# Side-chain changes in a minibinder against a bacterial nucleotidyltransferase domain

The target is a bacterial polymerase beta nucleotidyltransferase domain-containing protein: MRYRQTVLEREDEFMVKQYAMKALKKLRELLVRNFPEYVDRVILYGSQIDGKSKDYSDYDILVILKKPYDWKLKNEIYDKTWEIDFEYDILTDIRLISDYELETVKGKQSFISDALERGIVL

The starting binder has 66 residues: DDEEMLLVIELFLDAIARGDVRASRLYFRLLRPLAKKAREQGSPLWKYYKDATQLYKEFRRRQRQQ

Folding the sequences together gives this model.
Amino acid sequence: MRYRQTVLEREDEFMVKQYAMKALKKLRELLVRNFPEYVDRVILYGSQIDGKSKDYSDYDILVILKKPYDWKLKNEIYDKTWEIDFEYDILTDIRLISDYELETVKGKQSFISDALERGIVL
Amino acid sequence: DDEEMLLVIELFLDAIARGDVRASRLYFRLLRPLAKKAREQGSPLWKYYKDATQLYKEFRRRQRQQ
């Protein structure tokens, strides 16, 4: 029983992860194309990686930026990620941090460490 | 149609105001196919879904902090 249950759960998770990963890679491509001077890395982290997520459509994303950013750029990035949310029927929770901010106390936050140590770079 | 979408928007906003996590998720998920249909039909109502998305993301973040 345990072996069969585990195998079935892996197959379901694998199929969902394939679809979601396709959408998230399109999100990364969209961000790099529209903001090539800013986007360094796009990282999937959090509950989807840990296997603790109850909602297969809810994804935590860290976008690392090469340069400082203002509210206009932040809004432009969110508009582009929303296009992926809408097109692919997923919900992304986008957090931004610049290379400069990584060197500050903002870079010490636990979700930053989680993303850098255990996340999937898209 | 537009009437159905406006009703679901109202129910979504009420669920958010009440802090009802389960209802908020249900109504948000119902909005998406309505927004897609509205866009296909040329109705401007699909744009409310973008605002609803932002509101829902903020609601979800607050729930995670509790």

The binder's second and third helices cover a site where target Trp82, Phe86 and Leu91 offer nonpolar surface among many acidic residues. All structures and binding outcomes here are computed, not measured. Each variant changes the binder and is built from, and compared with, the best design so far.

## The aromatic patch and its surroundings

Q: Does changing lysine 36 to arginine, tyrosine 56 and arginine 60 to phenylalanine, and arginine 64 to tyrosine weaken binding?

A: Yes, it is predicted to. No reliable pose emerges, so the new contacts are unknown. Binder Arg60 and Arg64 originally pair with target aspartates, which uncharged rings cannot do.

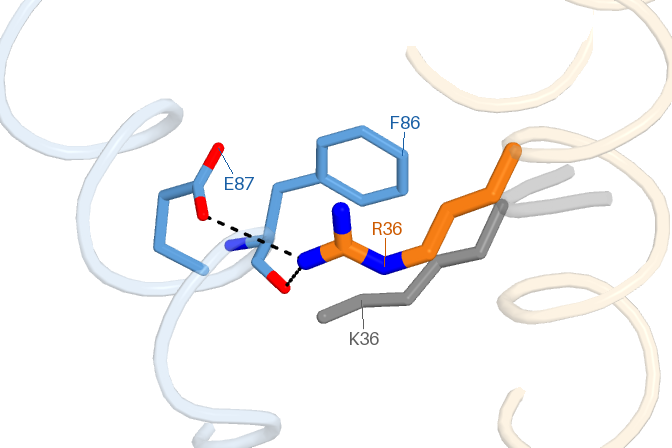
Lysine 36 to arginine beside target Phe86 and Glu87, with the old side chain gray, the new one orange and target residues blue. Dashes in these pictures mark polar contacts in a single prediction; the description keeps to bonds found in a majority of the models.

Q: Would changing tyrosine 49 and glutamine 54 to phenylalanine mature affinity?

A: Yes, the predicted gain is large, and this becomes the best design so far. Binder Phe49 keeps the packing on target Trp82 and Phe86. Gln54 had no stable contact, whereas Phe54 lies against target Tyr78 and Trp82. Burying more aromatic surface plausibly helps, though neither change is tested alone.

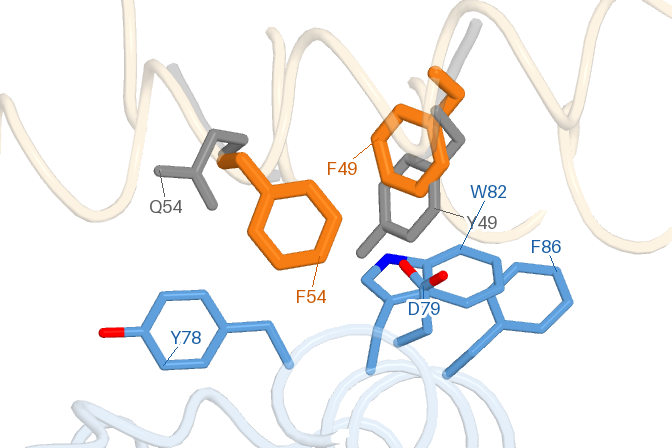
Tyrosine 49 and glutamine 54 to phenylalanine, with target Tyr78, Trp82 and Phe86.

Q: Is a variant with leucine 26 to phenylalanine, leucine 30 to arginine, and proline 33 and glutamine 65 to alanine a stronger or weaker candidate?

A: Stronger, the prediction suggests, and all four changes carry forward. None of the new residues holds a target contact, so any benefit is probably indirect. Removing proline may steady the second helix, where Arg32 now packs on target Phe86 and Arg39 switches from target Glu83 to Glu87.

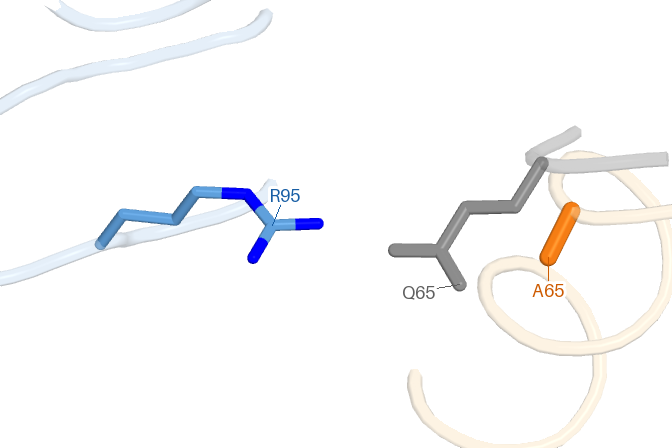
Glutamine 65 to alanine near target Arg95.

## Charged contacts and the helix face

Q: Does changing lysine 50 to leucine and arginine 60 to asparagine gain or lose affinity?

A: It loses a great deal of predicted affinity. Binder Leu50 still touches target Trp82 but gives up the salt bridge to Asp79. Asn60 offers a hydrogen bond to target Asp58 in place of salt bridges to Asp55 and Asp58. Neutral side chains seem poor partners for these acids.

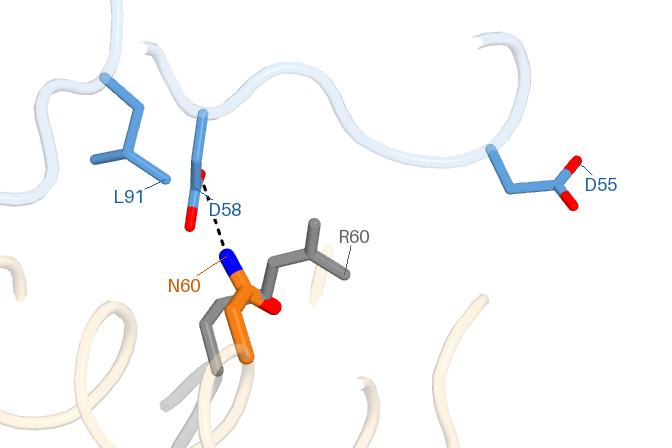
Arginine 60 to asparagine, with target Asp55, Asp58 and Leu91.

Q: Is binding weakened by arginine 32 to methionine, arginine 39 to glutamate, lysine 57 to leucine and arginine 60 to lysine?

A: Yes, sharply, in the model. Salt bridges to target Asp89, Glu87, Asp85 and Asp55 disappear, as does Lys57's hydrogen bonding to target Thr92. The remaining packing apparently cannot make up for them.

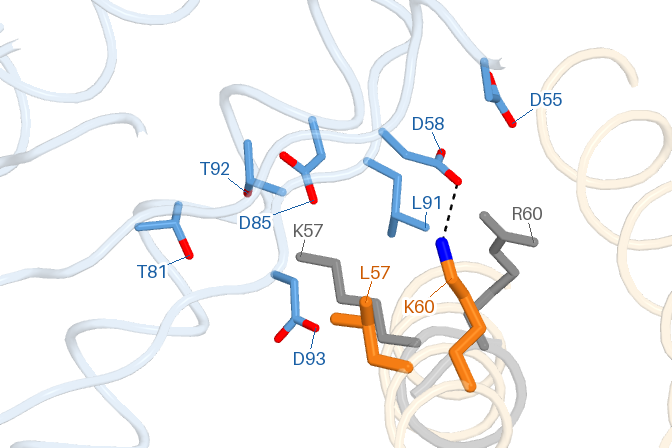
Lysine 57 to leucine and arginine 60 to lysine, with target Asp55, Asp58, Asp85 and Thr92.

Q: Would arginine 25 to glutamate, arginine 39 to tyrosine, phenylalanine 54 to leucine and tyrosine 56 to glutamate count as affinity maturation?

A: No, predicted affinity erodes badly, and the binder finds no dependable pose. Adding negative charge opposite an acidic site is one suspect; removing the rings that cover target Tyr78, Trp82 and Leu91 is another.

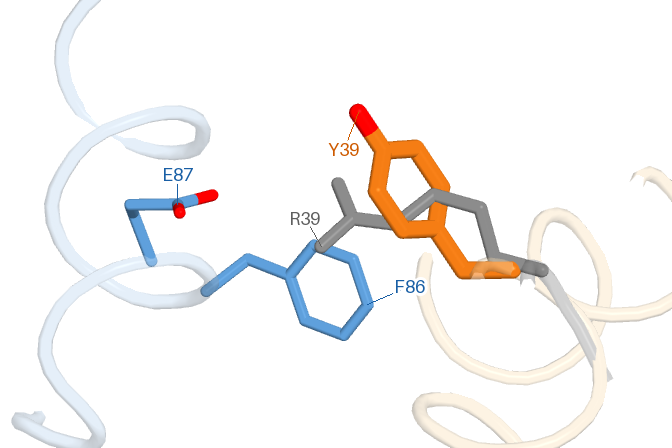
Arginine 39 to tyrosine, overlaid on the earlier pose beside target Phe86 and Glu87.

Q: Do lysine 36 to tyrosine and phenylalanine 54 to tyrosine make a stronger or weaker candidate?

A: Much weaker, by prediction. Binder Tyr54 keeps its packing and adds hydrogen bonds to target Tyr78 and Asp79. Tyr36, however, loses lysine's salt bridge to target Asp89 and its bond to the Glu87 backbone. That loss may dominate, or burying the hydroxyl at 54 may be costly.

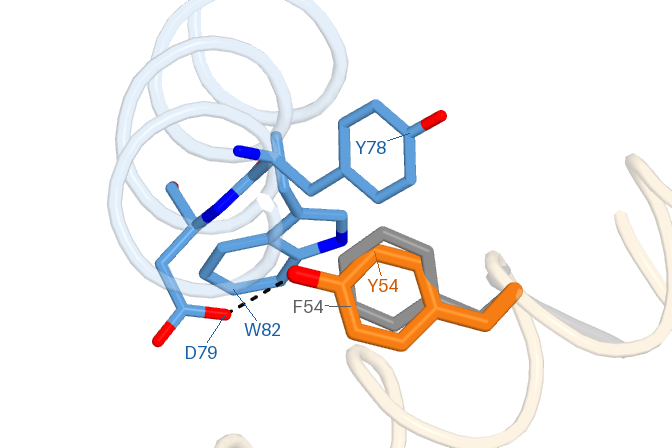
Phenylalanine 54 to tyrosine, with target Tyr78, Asp79 and Trp82.

Q: Is affinity gained or lost with arginine 32 to phenylalanine and arginine 61 to tyrosine?

A: Much is lost in the prediction. Binder Phe32 spreads across target Asp85, Phe86, Asp89, Ile90 and Leu91, but cannot form a salt bridge to Asp89. Tyr61 drops the bonds to target Asp93 and the Ile94 backbone. Wider packing seems a poor trade for charge pairing here.

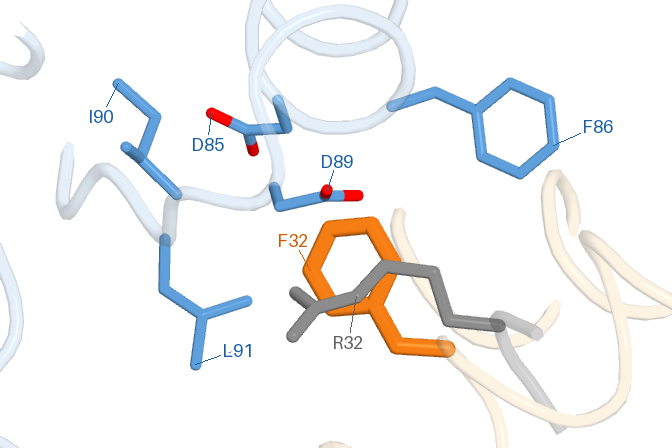
Arginine 32 to phenylalanine, with target Phe86, Asp89 and Leu91.

Q: Do arginine 39 to isoleucine and lysine 50 to arginine weaken binding?

A: Yes, modelled binding falls. Binder Ile39 still packs on target Phe86 but cannot pair with Glu87. Arg50, although positive, misses target Asp79, and neighbouring Lys36 loses its polar contacts. Conserving a charge does not guarantee conserving its salt bridge.

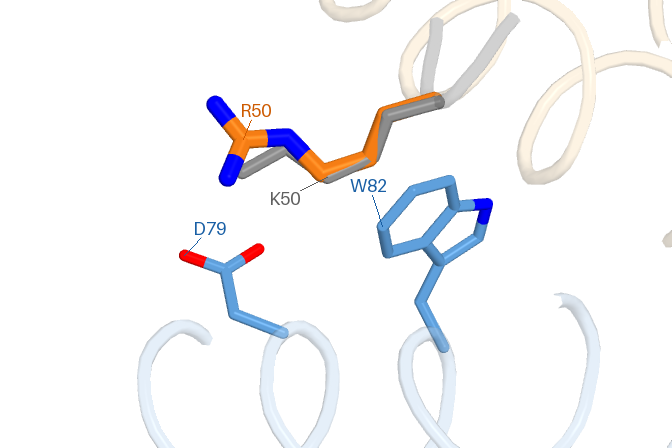
Lysine 50 to arginine beside target Asp79 and Trp82.

Q: Would alanine 35 to aspartate with arginine 64 to tyrosine mature affinity?

A: No, predicted affinity drops steeply, with no trustworthy pose. Aspartate puts a charge where binder Ala35 rests on target Phe86, while tyrosine removes the charge facing target Asp58, Asp60 and Asp93. Either could be responsible.

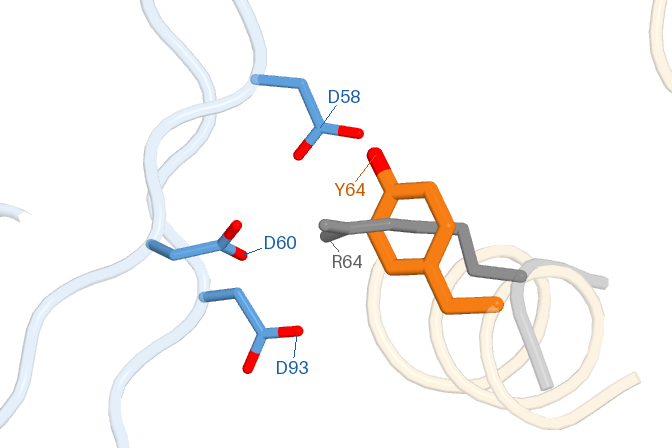
Arginine 64 to tyrosine, overlaid on the earlier pose near target Asp58, Asp60 and Asp93.

## Position 49 and its neighbours

Q: Is the tryptophan 46 to tyrosine, phenylalanine 49 to leucine variant a stronger or weaker candidate?

A: Weaker, the model suggests. Both new residues still pack on target Trp82 and Phe86, so the contacts explain little. The smaller side chains may cover these rings less closely.

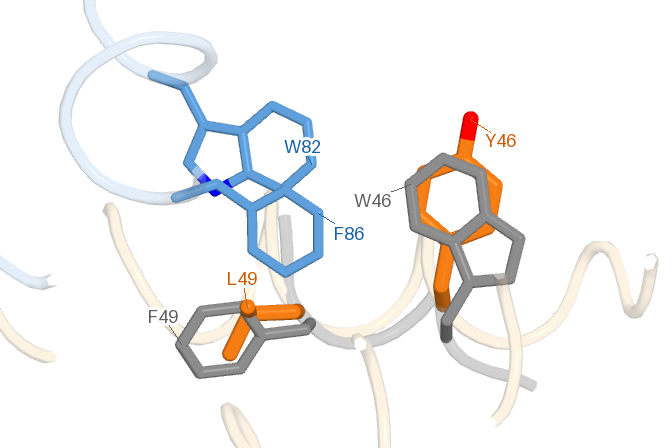
Tryptophan 46 to tyrosine and phenylalanine 49 to leucine, with target Trp82 and Phe86.

Q: Do phenylalanine 49 to histidine and phenylalanine 54 to methionine gain or lose affinity?

A: They lose predicted affinity. Binder His49 keeps the same partners but is more polar, and Met54 touches target Tyr78 without reaching Trp82. Both plausibly reduce nonpolar burial around that tryptophan.

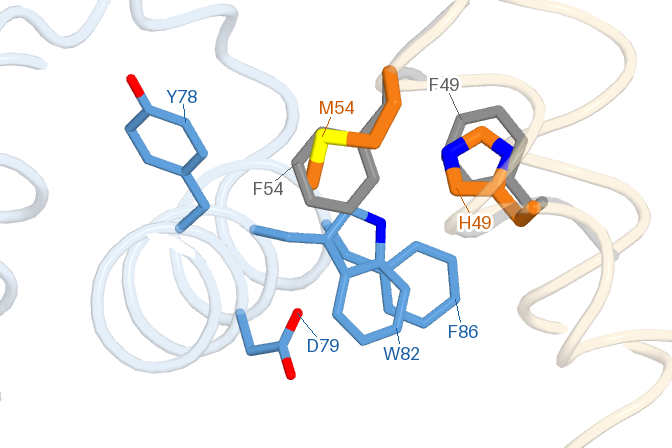
Phenylalanine 49 to histidine and phenylalanine 54 to methionine, with target Tyr78, Trp82 and Phe86.

Q: Does binding weaken with phenylalanine 49 to leucine, threonine 53 to valine, arginine 60 to histidine and arginine 64 to tryptophan?

A: Yes, greatly, by prediction, and the pose is uncertain. Valine cannot make binder Thr53's hydrogen bond to target Trp82, and the target's aspartate cluster loses its partners Arg60 and Arg64. Their separate effects are unknown.

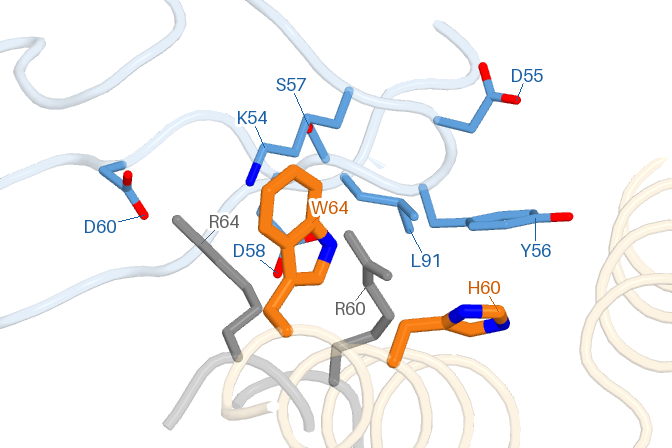
Arginine 60 to histidine and arginine 64 to tryptophan, with target Asp55, Asp58 and Asp60.

Q: Are arginine 39 to glutamine and phenylalanine 49 to methionine affinity-maturing changes?

A: No, predicted affinity stays about flat, and neither is kept. Binder Met49 preserves packing on target Trp82 and Phe86. Gln39 only grazes Phe86 and loses the salt bridge to target Glu87, suggesting that this pairing is dispensable.

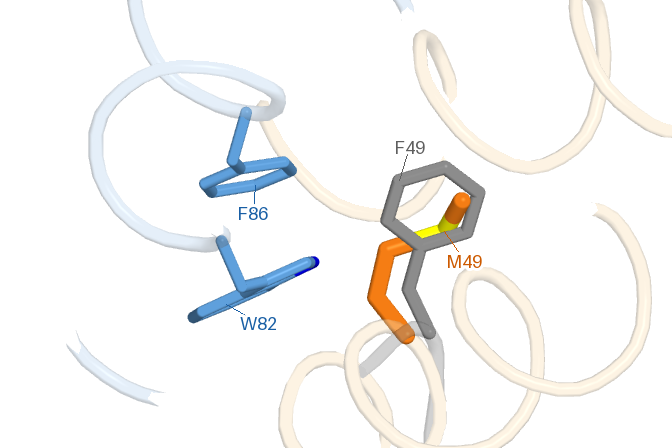
Phenylalanine 49 to methionine against target Trp82 and Phe86.

## The target's loops and strands

Q: Do arginine 32 to tryptophan, alanine 35 to leucine, tyrosine 56 to glutamate and arginine 61 to tyrosine give a stronger or weaker candidate?

A: A far weaker one, as modelled. Binder Trp32 and Leu35 reach target Trp82, but the pose shifts, perhaps to fit their bulk. Glu56 leaves target Leu91, and the salt bridges from positions 32 and 61 to target Asp89 and Asp93 are gone.

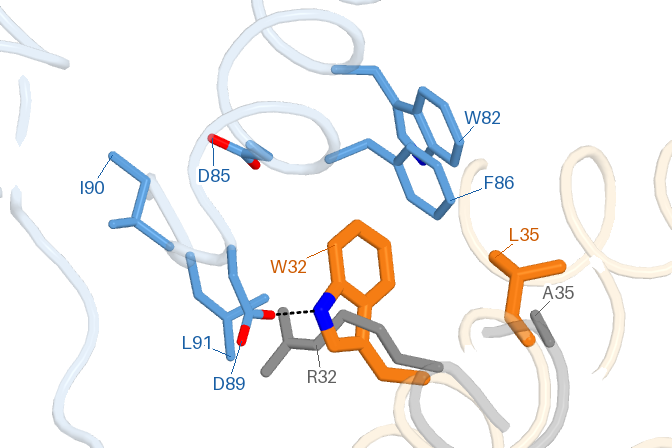
Arginine 32 to tryptophan and alanine 35 to leucine near target Trp82, Phe86 and Asp89, with the old binder overlaid on the new pose.

Q: Do arginine 61 to glutamate and arginine 64 to lysine gain or lose affinity?

A: They lose heavily in the prediction. Binder Glu61 turns a repulsion from target Arg95 into a salt bridge, but now faces like-charged Asp93. Lys64 makes no lasting contact, whereas arginine's broad guanidinium group engaged target Asp58, Asp60 and Asp93. Satisfying the acids appears to matter more than satisfying Arg95.

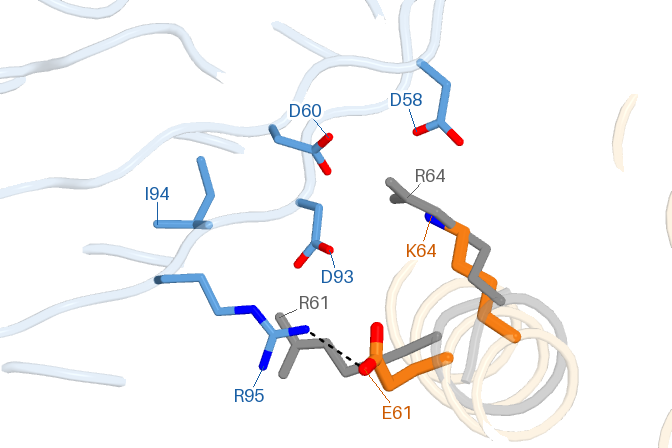
Arginine 61 to glutamate and arginine 64 to lysine, with target Asp58, Asp60, Asp93 and Arg95.

Q: Is binding weakened by alanine 35 to tyrosine, tryptophan 46 to phenylalanine, arginine 60 to tyrosine and arginine 61 to lysine?

A: Yes, the predicted loss is large, and no credible pose remains. Binder Tyr35 may crowd target Phe86, and Tyr60 cannot supply the charge that paired with target Asp55 and Asp58.

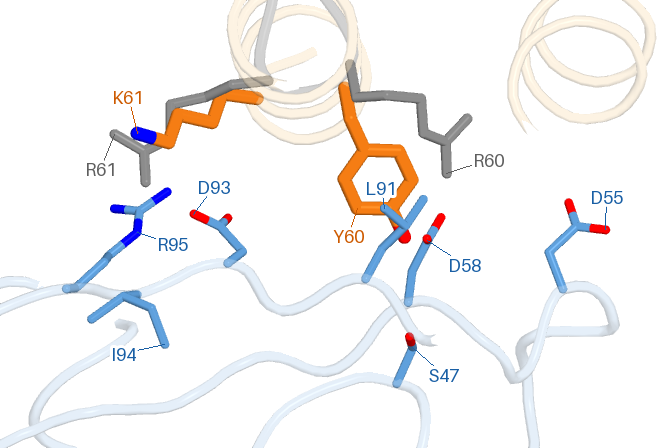
Arginine 60 to tyrosine and arginine 61 to lysine, with target Asp55, Asp58 and Asp93.

Q: Would arginine 32 to alanine, phenylalanine 49 to tyrosine, arginine 60 to leucine and arginine 64 to tyrosine mature affinity?

A: No, computed affinity erodes severely. Binder Tyr49 packs as before, but Ala32, Leu60 and Tyr64 merely brush the target. Losing the arginines' salt bridges is the likeliest cause.

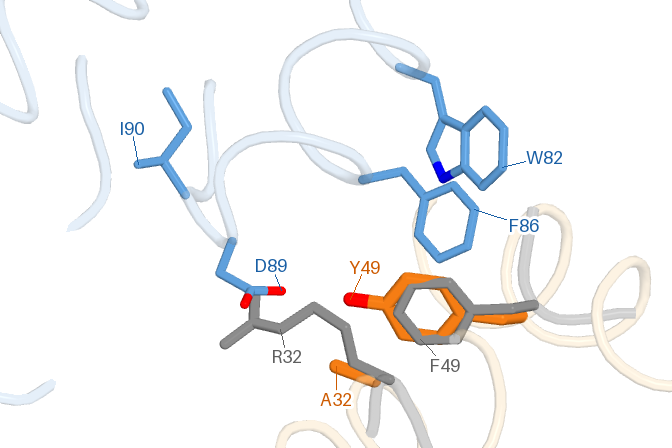
Arginine 32 to alanine and phenylalanine 49 to tyrosine, with target Trp82, Phe86 and Asp89.

Q: Is the lysine 36 to arginine, threonine 53 to serine variant a stronger or weaker candidate?

A: Weaker, the prediction indicates. Binder Arg36 reproduces lysine's contacts, though Arg39 lets go of target Glu87. Ser53 keeps the hydrogen bond to target Trp82 but loses the packing, so threonine's methyl group may matter.

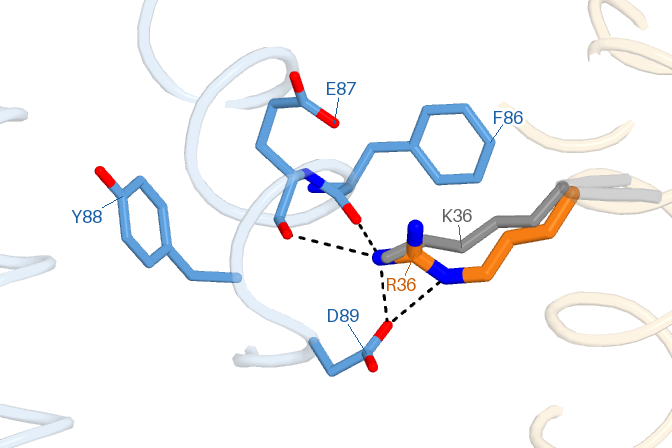
Lysine 36 to arginine, with target Phe86, Glu87 and Asp89.

## What the target wants from a binder

The best design overall is predicted to bind far better than the start. It carries Phe49 and Phe54, together with Phe26, Arg30, Ala33 and Ala65: DDEEMLLVIELFLDAIARGDVRASRFYFRRLRALAKKAREQGSPLWKYFKDATFLYKEFRRRQRAQ

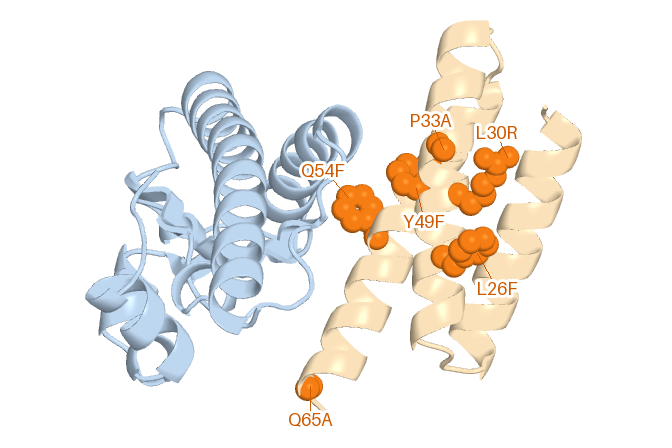
The final complex, with the target pale blue, the binder pale orange and the changed side chains as orange spheres.

The predictions favor a nonpolar core bordered by positive charge. Binder Trp46, Phe49, Thr53 and Phe54 surround target Trp82, with Phe54 extending to Tyr78; methionine also seems acceptable at 49. Small Ala35 suits target Phe86, while binder Phe28 and Tyr56 cover target Leu91.

Around that core, the models favor binder Arg32 and Lys36 for target Asp89, Lys50 for Asp79, and Lys57 for Asp85. Binder Arg60, Arg61 and Arg64 serve the target's cluster of Asp55, Asp58, Asp60 and Asp93. Binder Arg39 looks more negotiable.

Because changes come in groups, each position's share remains an inference. Overall, the predictions argue against adding acidic residues at the interface, enlarging position 35, thinning the packing around target Trp82, or trading the key salt bridges for hydrophobic bulk. Even swaps between lysine and arginine can cost a modelled contact.